Side-chain requirements for an antibody Fv directed at SepF

The surface that this antibody Fv covers on the bacterial cell division protein SepF consists of a helix, the loop leading into it and the neighbouring strands. It mixes exposed aliphatic and aromatic side chains with polar groups and a pair of glutamates. All structures and outcomes described here come from computational prediction, with no assay behind them.

SepF sequence: MSLFNKKNNEPVSDIGFDALKFFRVSDSSKIYEYAEEIMHRVPIVINLSDCLITEANEVLLFLTGVLYACDGEIVKIQDKIYLMAQKSDLNGPTLKRFISEYSSKK

Starting Fv: VH: EVQLVQSGAEVKKPGESLKISCKGSGYTSTSSDDGWVRQMPGKGLEWMGIISNDKSKRRYSPSFQGQVTISADKSITTAYLQWSSLKASDTAMYYCARTDQNDPISALHWGQGTLVTVSS VL: DIVMTQTPLSSPVTLGQPASISCRSSQSFLFAPLYLLFYWLQQRPGQPPRLLIYEVSNRASGVPDRFSGSGAGTDFTLKISRVEAEDVGVYYCMQAMQAPFTFGGGTKVEIK

The two are predicted to dock like this:
């Protein structure tokens, strides 16, 4: 994030809801696309409802490795639905609100 | 209560075909994956493969790829395991195991088993 | 394939004494931050397997609290704090993190 909010140093926008990308995943064929989004500081929401459990596990294992390398975190929003983002963005108000509003609770 | 009920024991000759079944009941889940496990006489457990309940996806253990066919009928919550040509080495107990994608951890249920005996 | 190696192969135990079963995986599960699909199963003589422990350490419904599971990485343990006659059978570890799903070779618990 930029240290400046001056006019001639235009502020870097915080992550907004429109910055989230949503993927309904049916297999691991596009797994590098999801990794690229994470690496480019794009928060993603992965819906694994269409995956066989073996494929879901492969996707989760790979992407949690990418998150580890990028100082990111995974958050379970609902069964089979996960938010993946860098920790700095997860600590921001936008993603905290998203998690608060859309997480299933016990 | 969730129950998996398998078809009865089979006595077959080498070269014959066979299809055994596993029917679920008591489920409130919207989806499930069905696995098959072999236990040869006096031996441990071997995972054979898994199928989604909508029949769109399946995965076999490499040891069983091409040896059996796993299928399912979602409308009656039933999974199937079939051979086109049985061998004596197929003599074993076969279990189905079902996990729900909504609760994949605590919903690992096992059928009672189907004994398949293949001999001349 | 992930190889699951159980020790011991046989565990004769005096009634009321503890039993401990180890399972070692050929690959580490360090990159599974949500949950580990690691199970302990019990197969009593003449019965199908049943789920004892899920996610390494959680008892399945109806499993007595004398059963406990633990572990991380490559090393996992099932403990029975006081073996009862009904605990006789073969115990299997199972991983469902990567296909093909694999089982340990089994540990036979019996009363001596």
């Amino acid at each position: 994030m930029s240290l400046f909010n001056k006019k001639n140093n235009e502020p870097v926008s915080d992550i907004g809801f429109d910055a989230l990308k949503f993927f309904r995943v049916s297999d691991s064929s596009k797994i590098y696309e999801y990794a690229e989004e994470i690496m480019h500081r794009v928060p993603i929401v992965i819906n694994l409802s269409d995956c066989l459990i073996t494929e879901a596990n492969e996707v989760l294992l790979f992407l949690t490795g990418v998150l580890y390398a990028c100082d990111g975190e995974i958050v379970k929003i609902q069964d089979k639905i996960y938010l993946m983002a860098q920790k700095s963005d997860l600590n921001g108000p936008t993603l905290k609100r998203f998690i608060s509003e859309y997480s299933s609770k016990k | 209560e969730v129950q998996l009920v398998q078809s009865g024991a089979e006595v077959k000759k080498p070269g014959e075909s066979l299809k055994i079944s596993c029917k679920g009941s008591g489920y409130t889940s919207t989806s499930s994956d069905d696995g098959w496990v072999r236990q040869m006489p006096g031996k441990g457990l071997e995972w054979m493969g898994i199928i989604s309940n909508d029949k769109s996806k399946r995965r076999y253990s490499p040891s069983f790829q091409g040896q059996v066919t796993i299928s399912a009928d979602k409308s009656i919550t039933t999974a199937y395991l079939q051979w086109s040509s049985l061998k004596a080495s197929d003599t074993a107990m076969y279990y189905c195991a079902r996990t729900d994608q909504n609760d994949p951890i605590s919903a690992l249920h096992w059928g009672q088993g189907t004994l398949v005996t293949v001999s001349s | 394939d992930i190889v699951m190696t159980q020790t011991p192969l046989s565990s004769p135990v005096t009634l009321g004494q503890p039993a401990s079963i180890s399972c070692r995986s050929s690959q580490s599960f360090l990159f599974a931050p949500l949950y580990l699909l690691f199970y302990w199963l019990q197969q009593r003589p003449g019965q199908p397997p049943r789920l004892l422990i899920y996610e390494v350490s959680n008892r399945a419904s109806g499993v007595p609290d004398r059963f406990s599971g633990s572990g991380a990485g490559t090393d996992f343990t099932l403990k029975i704090s006081r073996v009862e006659a009904e605990d006789v059978g073969v115990y299997y570890c199972m991983q469902a993190m990567q296909a093909p799903f694999t089982f340990g070779g089994g540990t036979k618990v019996e009363i001596k």

Numbering is sequential along each chain and follows no antibody scheme. Binder residues are marked VH or VL, and all others belong to SepF. Each mutant is made from, and compared with, the best design so far, called the reference.

In the starting model, VH Trp47, VL Ala99 and VL Phe101 surround Thr54 near the beginning of the helix. VH Asp33 hydrogen-bonds to the backbone of Ile53, and the backbone of VL Ala96 to Asn57. VH Lys57 and VH Arg59 form salt bridges with Glu55 and Glu58, respectively, while VL Leu34 reaches Ile74 on a strand.

Checked in silico, VH Q101T/N102S looks like an upgrade and becomes the reference. In CDR-H3, VH Gln101 grazes Lys80 and its threonine replacement grazes Asp79, while VH position 102 stays at the edge of Asp79. Both side chains become shorter and remain polar, but such faint contacts do not explain the gain.

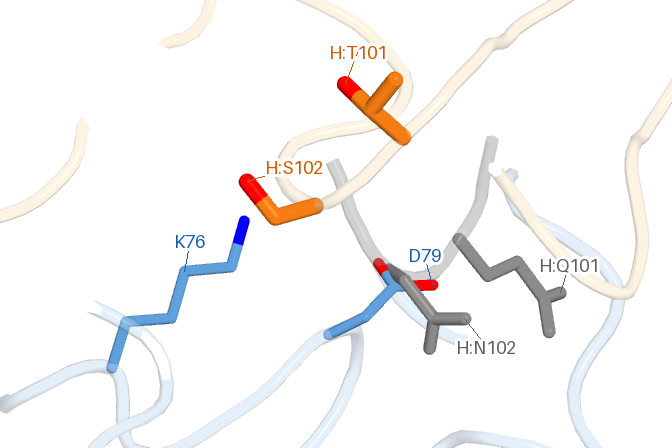
VH Q101T/N102S near Lys76 and Asp79, with old side chains in gray, new ones in orange and SepF residues in blue. The close-ups each come from a single predicted structure, whose polar contacts are dashed; the text goes by what most predictions agree on, which may be fewer bonds.

Following VH S52Y, predicted affinity for SepF falls sharply. VH Ser52 in CDR-H2 lies just within reach of Leu52, and the tyrosine mutant cannot be placed reliably. There is probably too little room here for an aromatic ring.

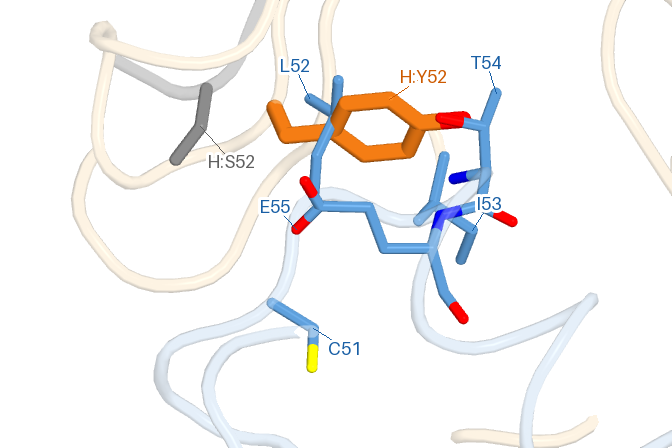
VH S52Y beside the SepF stretch from Cys51 to Glu55.

Grafting VL Y35M onto the reference loosens its modelled grip. VL Tyr35 in CDR-L1 only brushes Tyr82, whereas methionine rests against Leu60, and VL Phe31 gains contact with Leu61. These added hydrophobic contacts look favourable and leave the loss unexplained.

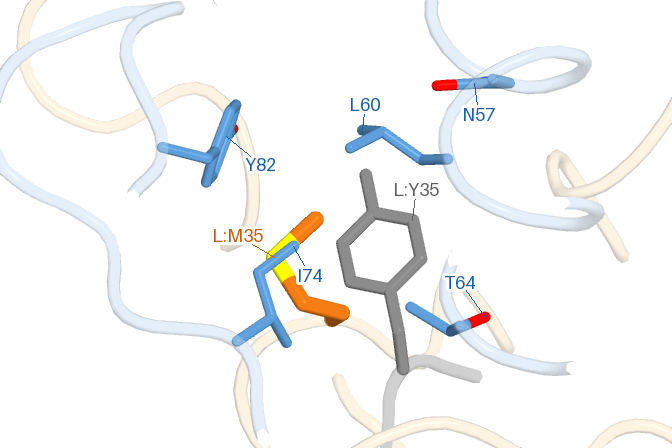
VL Y35M with Asn57, Leu60, Thr64, Ile74 and Tyr82 of SepF.

The VL A96L/F101E mutant is predicted to bind far less strongly than the reference. In CDR-L3, VL Ala96 bonds to Asn57 through its backbone and VL Phe101 covers Ile53 and Thr54; the mutant has no dependable pose. Burying a carboxylate in place of the ring is plausibly costly, although crowding by leucine could also contribute.

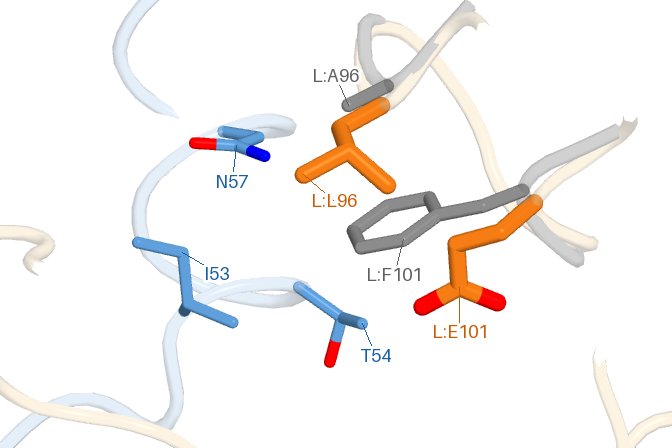
VL A96L/F101E with Ile53, Thr54 and Asn57 of SepF.

With VH R59G/VL F101L, the computed interaction suffers severely. Glycine cannot make the salt bridge from VH Arg59 to Glu58, and leucine offers Ile53 and Thr54 less surface than VL Phe101 does. No trustworthy arrangement emerges, and either replacement may be responsible.

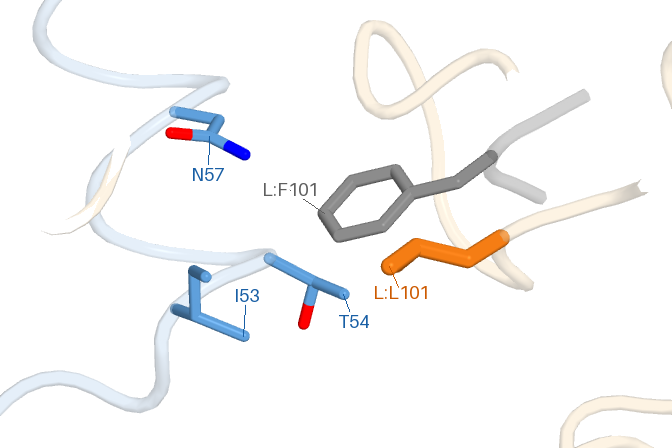
VL F101L with Ile53, Thr54 and Asn57 of SepF.

For this binder, VH D33L/VL A96Q is expected to hinder binding. In the reference, VH Asp33 of CDR-H1 touches Ile53 and bonds to its backbone, while VL Ala96 bonds to Asn57. The mutant's placement is uncertain. A leucine side chain cannot hydrogen-bond, and glutamine may be too long for the alanine site, but the two effects cannot be separated.

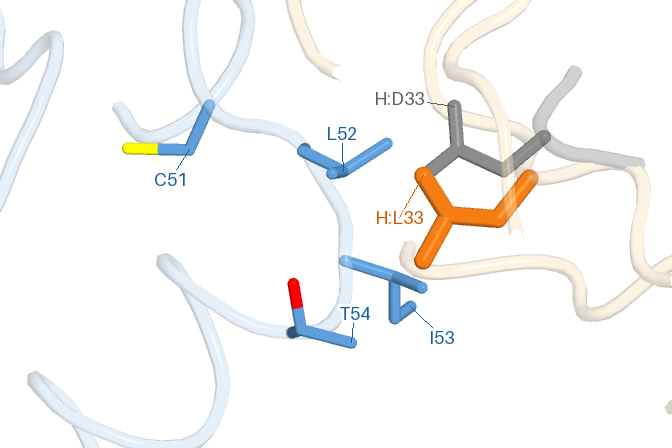
VH D33L with Cys51, Leu52, Ile53 and Thr54 of SepF.

In silico, VL P33I/M97L appears to be an upgrade, and both replacements are carried forward. VL Pro33 has no persistent partner, whereas isoleucine lies against Ile74 and Tyr82 on the strands. VL Leu97 keeps the methionine's contact with Leu61. VL Phe31 also gains Leu67 and Glu73, and VH Arg59 gains Thr54, although VH Lys57 loses its salt bridge to Glu55. Better coverage of the hydrophobic strand surface is a likely contributor.

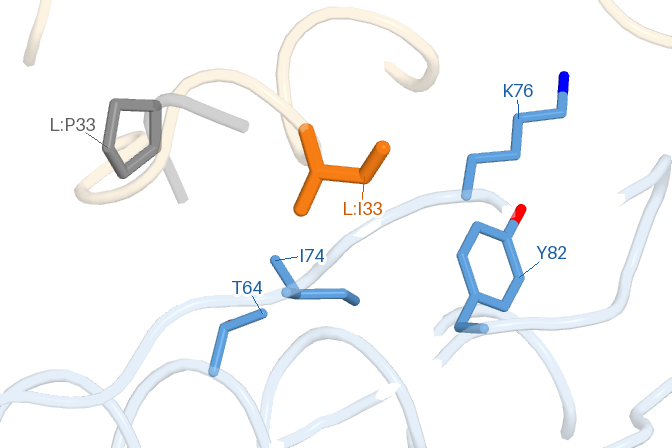
VL P33I with Thr64, Ile74, Lys76 and Tyr82 of SepF.

After VH K57G/VL A99K, computed affinity drops steeply. VH Lys57 lies along Leu52 and bonds to the backbones of Ser26 and Asp50, while VL Ala99 sits against Thr54. The mutant has no well-defined binding mode. Glycine presumably forfeits the lysine's contacts, and a long, charged side chain may fit poorly beside Thr54.

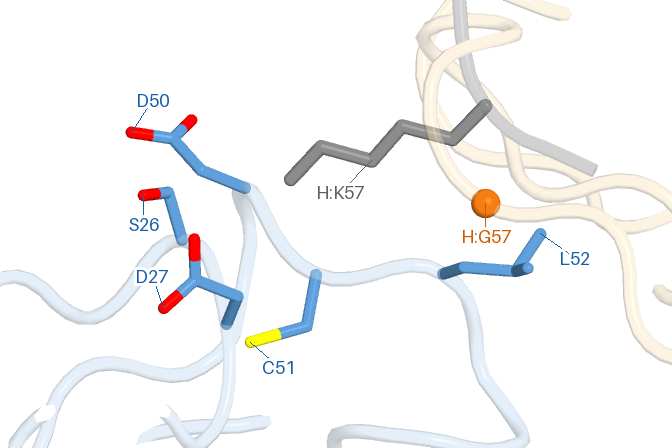
VH K57G with Ser26, Asp27, Asp50, Cys51 and Leu52 of SepF.

Introducing VL L34I/L36F weakens the predicted hold on SepF. VL Leu34 contacts Leu60 and Leu61, and isoleucine moves to Leu61 and Thr64. VL Leu36 skims Tyr82, whereas phenylalanine meets Leu60. Thr64 exchanges VL Phe31 for VL Ile33, and the VH Lys57 salt bridge returns, but VH Asp33 and VH Arg59 lose their packing against Ile53 and Thr54, respectively. Reshaping CDR-L1 may therefore disturb the fit of VH.

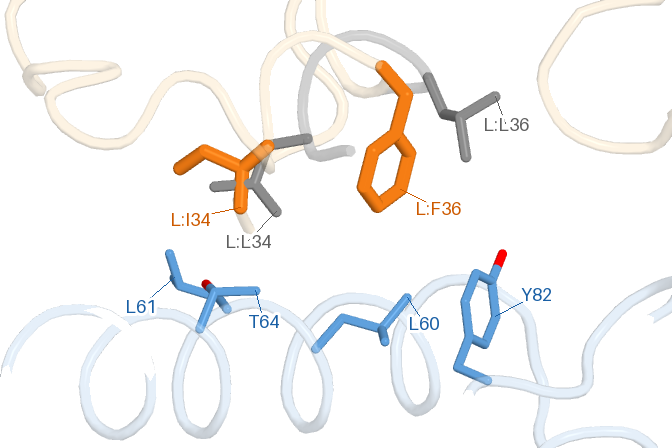
VL L34I/L36F with Leu60, Leu61, Thr64 and Tyr82 of SepF.

The VH S102I/VL L37V mutant binds less strongly than the reference in the model. VH position 102 remains peripheral, with isoleucine brushing Lys80 as well as Asp79. VL Leu37 rests on Asn57, which the shorter valine scarcely reaches. That lost packing may explain the decline, which occurs even though VH Lys57 again pairs with Glu55.

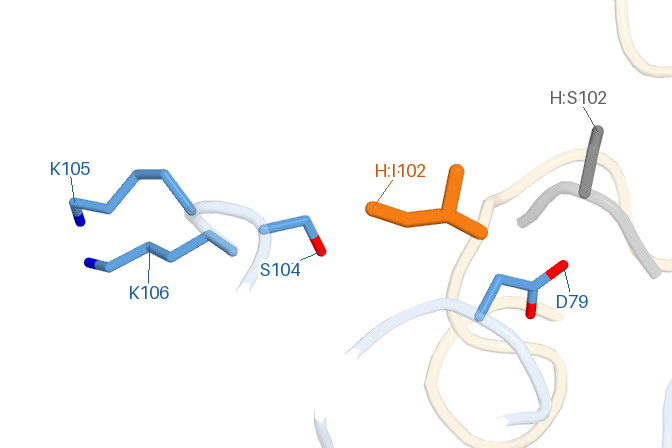
VH S102I with Asp79, Ser104, Lys105 and Lys106 of SepF.

The predicted interaction between SepF and the VH D33E/VL A99E mutant suffers. Where VH Asp33 engages only Ile53, glutamate keeps the backbone bond, adds hydrogen bonds to Thr54 and lies against Leu52 and Thr54. VL Glu99, however, loses the alanine's contact with Thr54, and the pose shifts. VH Trp47 leaves Thr54, VH Ile50 leaves Leu52, and VH Lys57 trades Ser26 for Thr54 and Glu55. The local gains seem to be outweighed by the displacement of established contacts.

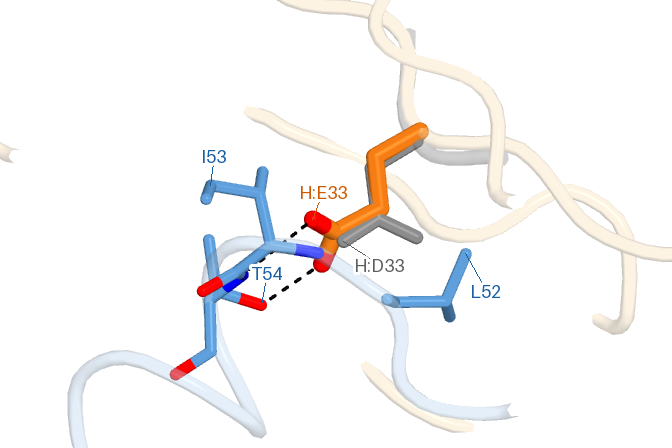
VH D33E with Leu52, Ile53 and Thr54 of SepF.

VH R58T/VL I33P is predicted to hinder binding. Arginine and threonine at VH position 58 are equally marginal to Leu52. Restoring VL Pro33 removes the packing against Ile74 and Tyr82, and VL Phe31 loses Leu67 and Glu73. This mirrors the earlier gain and supports a role for VL Ile33, although neither mutant isolates it.

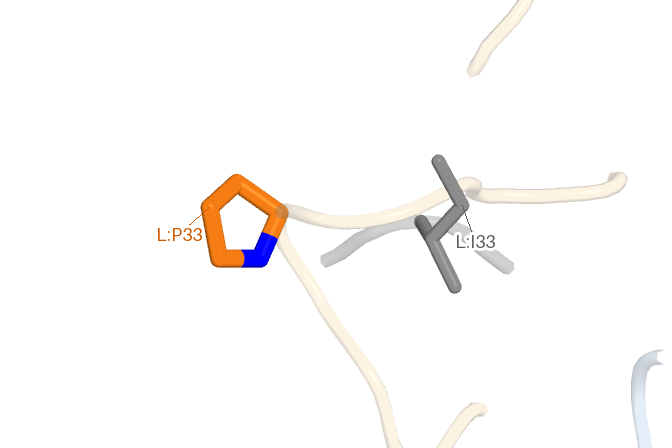
VL I33P, with no SepF residue near enough to be drawn.

Examined computationally, VH D33Q looks like an improvement and becomes the reference. Glutamine retains the aspartate's contacts with Ile53, adds a hydrogen bond to the Cys51 backbone and leans on Leu52. VH Ile50 also gains Ile53. This single replacement can be credited directly. The probable reason is that glutamine combines extra reach with an amide that both donates and accepts hydrogen bonds, a combination that aspartate, glutamate and leucine all lack.

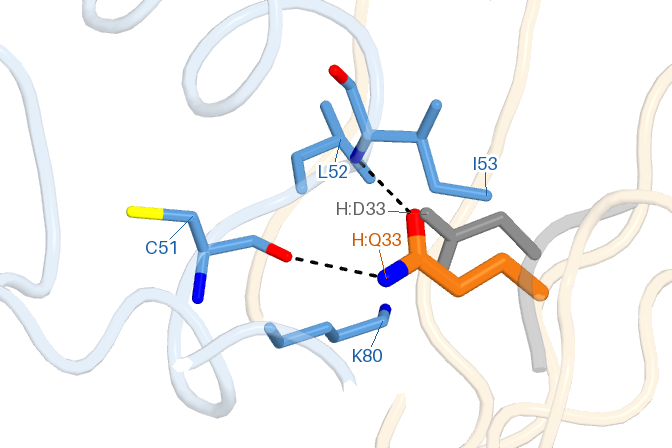
VH D33Q with Cys51, Leu52, Ile53 and Lys80 of SepF.

Following VH Q33D/T99I, modelled affinity decreases. Aspartate still touches Leu52 and bonds to the Ile53 backbone, but gives up the bond to Cys51. In CDR-H3, VH Thr99 sits against Ile53, which isoleucine hardly contacts. VH Thr101 picks up Ile53 as VH Ile50 loses it, and VL Leu34 loses Leu61. The result agrees with a preference for VH Gln33, leaving the separate effect of VH T99I unknown.

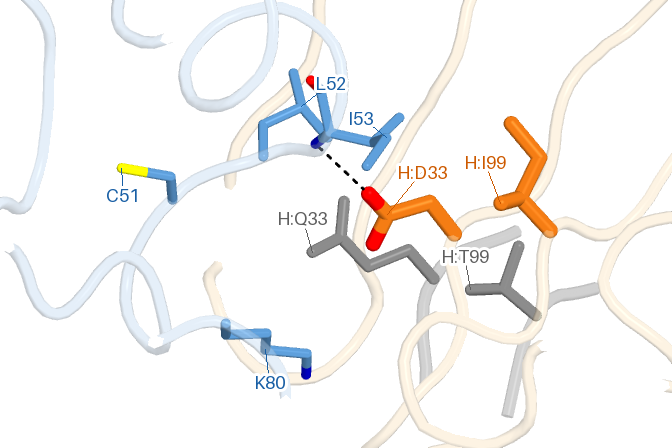
VH Q33D/T99I with Cys51, Leu52, Ile53 and Lys80 of SepF.

Grafting VL A96T/F101W onto the reference tightens its predicted grip, and the pair is kept. Threonine preserves the alanine's backbone bond to Asn57, tryptophan covers Ile53 and Thr54 as phenylalanine does, and the backbone of VL Ala99 gains a hydrogen bond to Glu58. A broader ring with a compact neighbour may seat CDR-L3 better, though neither replacement is tested alone.

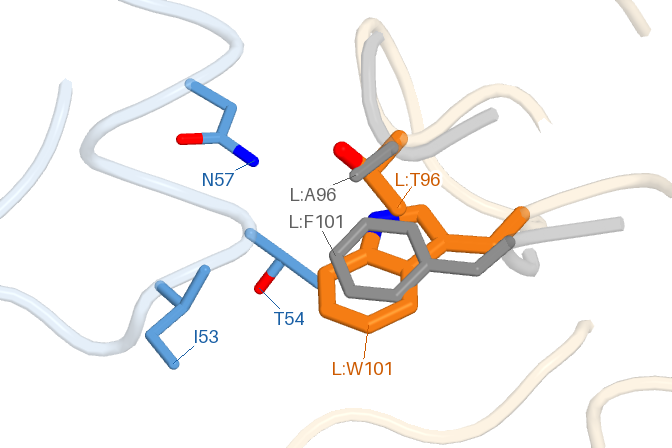
VL A96T/F101W with Ile53, Thr54 and Asn57 of SepF.

The VL Q27I/L30K mutant is expected to bind about as strongly as the reference, which is retained. Isoleucine contacts Leu61 just as VL Gln27 does, while lysine abandons the contact of VL Leu30 with Tyr68. VL Thr96 gains a hydrogen bond to Asn57, and VL Leu34 loses Leu60. These changes may offset one another, or simply matter little.

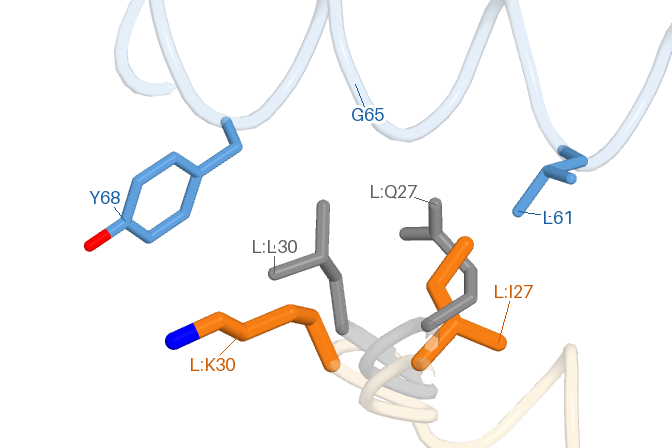
VL Q27I/L30K with Leu61, Gly65 and Tyr68 of SepF.

The best design overall carries VH D33Q/Q101T/N102S and VL P33I/A96T/M97L/F101W. It is predicted to bind far better than the starting Fv, with moderate confidence in the modelled interface.

Final Fv: VH: EVQLVQSGAEVKKPGESLKISCKGSGYTSTSSQDGWVRQMPGKGLEWMGIISNDKSKRRYSPSFQGQVTISADKSITTAYLQWSSLKASDTAMYYCARTDTSDPISALHWGQGTLVTVSS VL: DIVMTQTPLSSPVTLGQPASISCRSSQSFLFAILYLLFYWLQQRPGQPPRLLIYEVSNRASGVPDRFSGSGAGTDFTLKISRVEAEDVGVYYCMQTLQAPWTFGGGTKVEIK

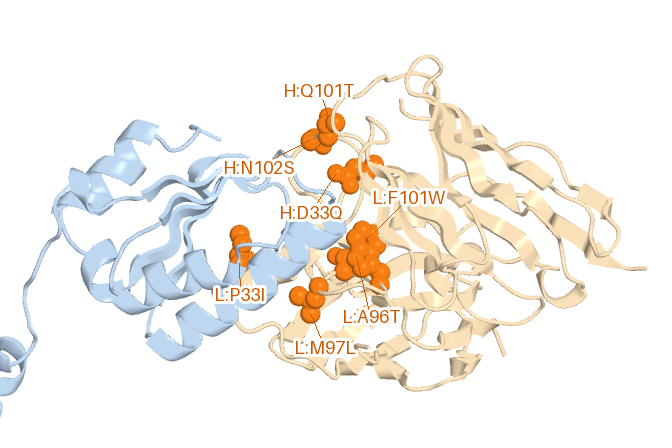
The whole final complex, with SepF in pale blue, the Fv in pale orange and side chains that differ from the start as orange spheres.

The predictions favour a binder that closely encloses the beginning of the SepF helix. The clearest preference is for glutamine at VH 33, facing the backbone of Cys51 and Ile53. Paired replacements suggest a large aromatic ring at VL 101 over Ile53 and Thr54, compact residues at VL 96 and VL 99, and the reach of leucine at VL 37 beside Asn57. They also support keeping VH Lys57 for the loop backbones and VH Arg59 for Glu55 and Glu58, alongside the packing of VH Trp47 and VH Ile50. Over the rest of the helix and the strands, the models favour hydrophobic coverage by VL Phe31, VL Ile33 and VL Leu34.

The same predictions argue against tyrosine at VH 52 and methionine at VL 35 and, less directly, against charged residues at VL 99 or VL 101 and glycine at VH 57 or VH 59. Added contacts alone are a poor guide: the salt bridge from VH Lys57 to Glu55 reappears in several mutants predicted to bind more weakly. The favoured replacements generally suit the local chemistry while preserving the contacts around Leu52, Ile53 and Thr54.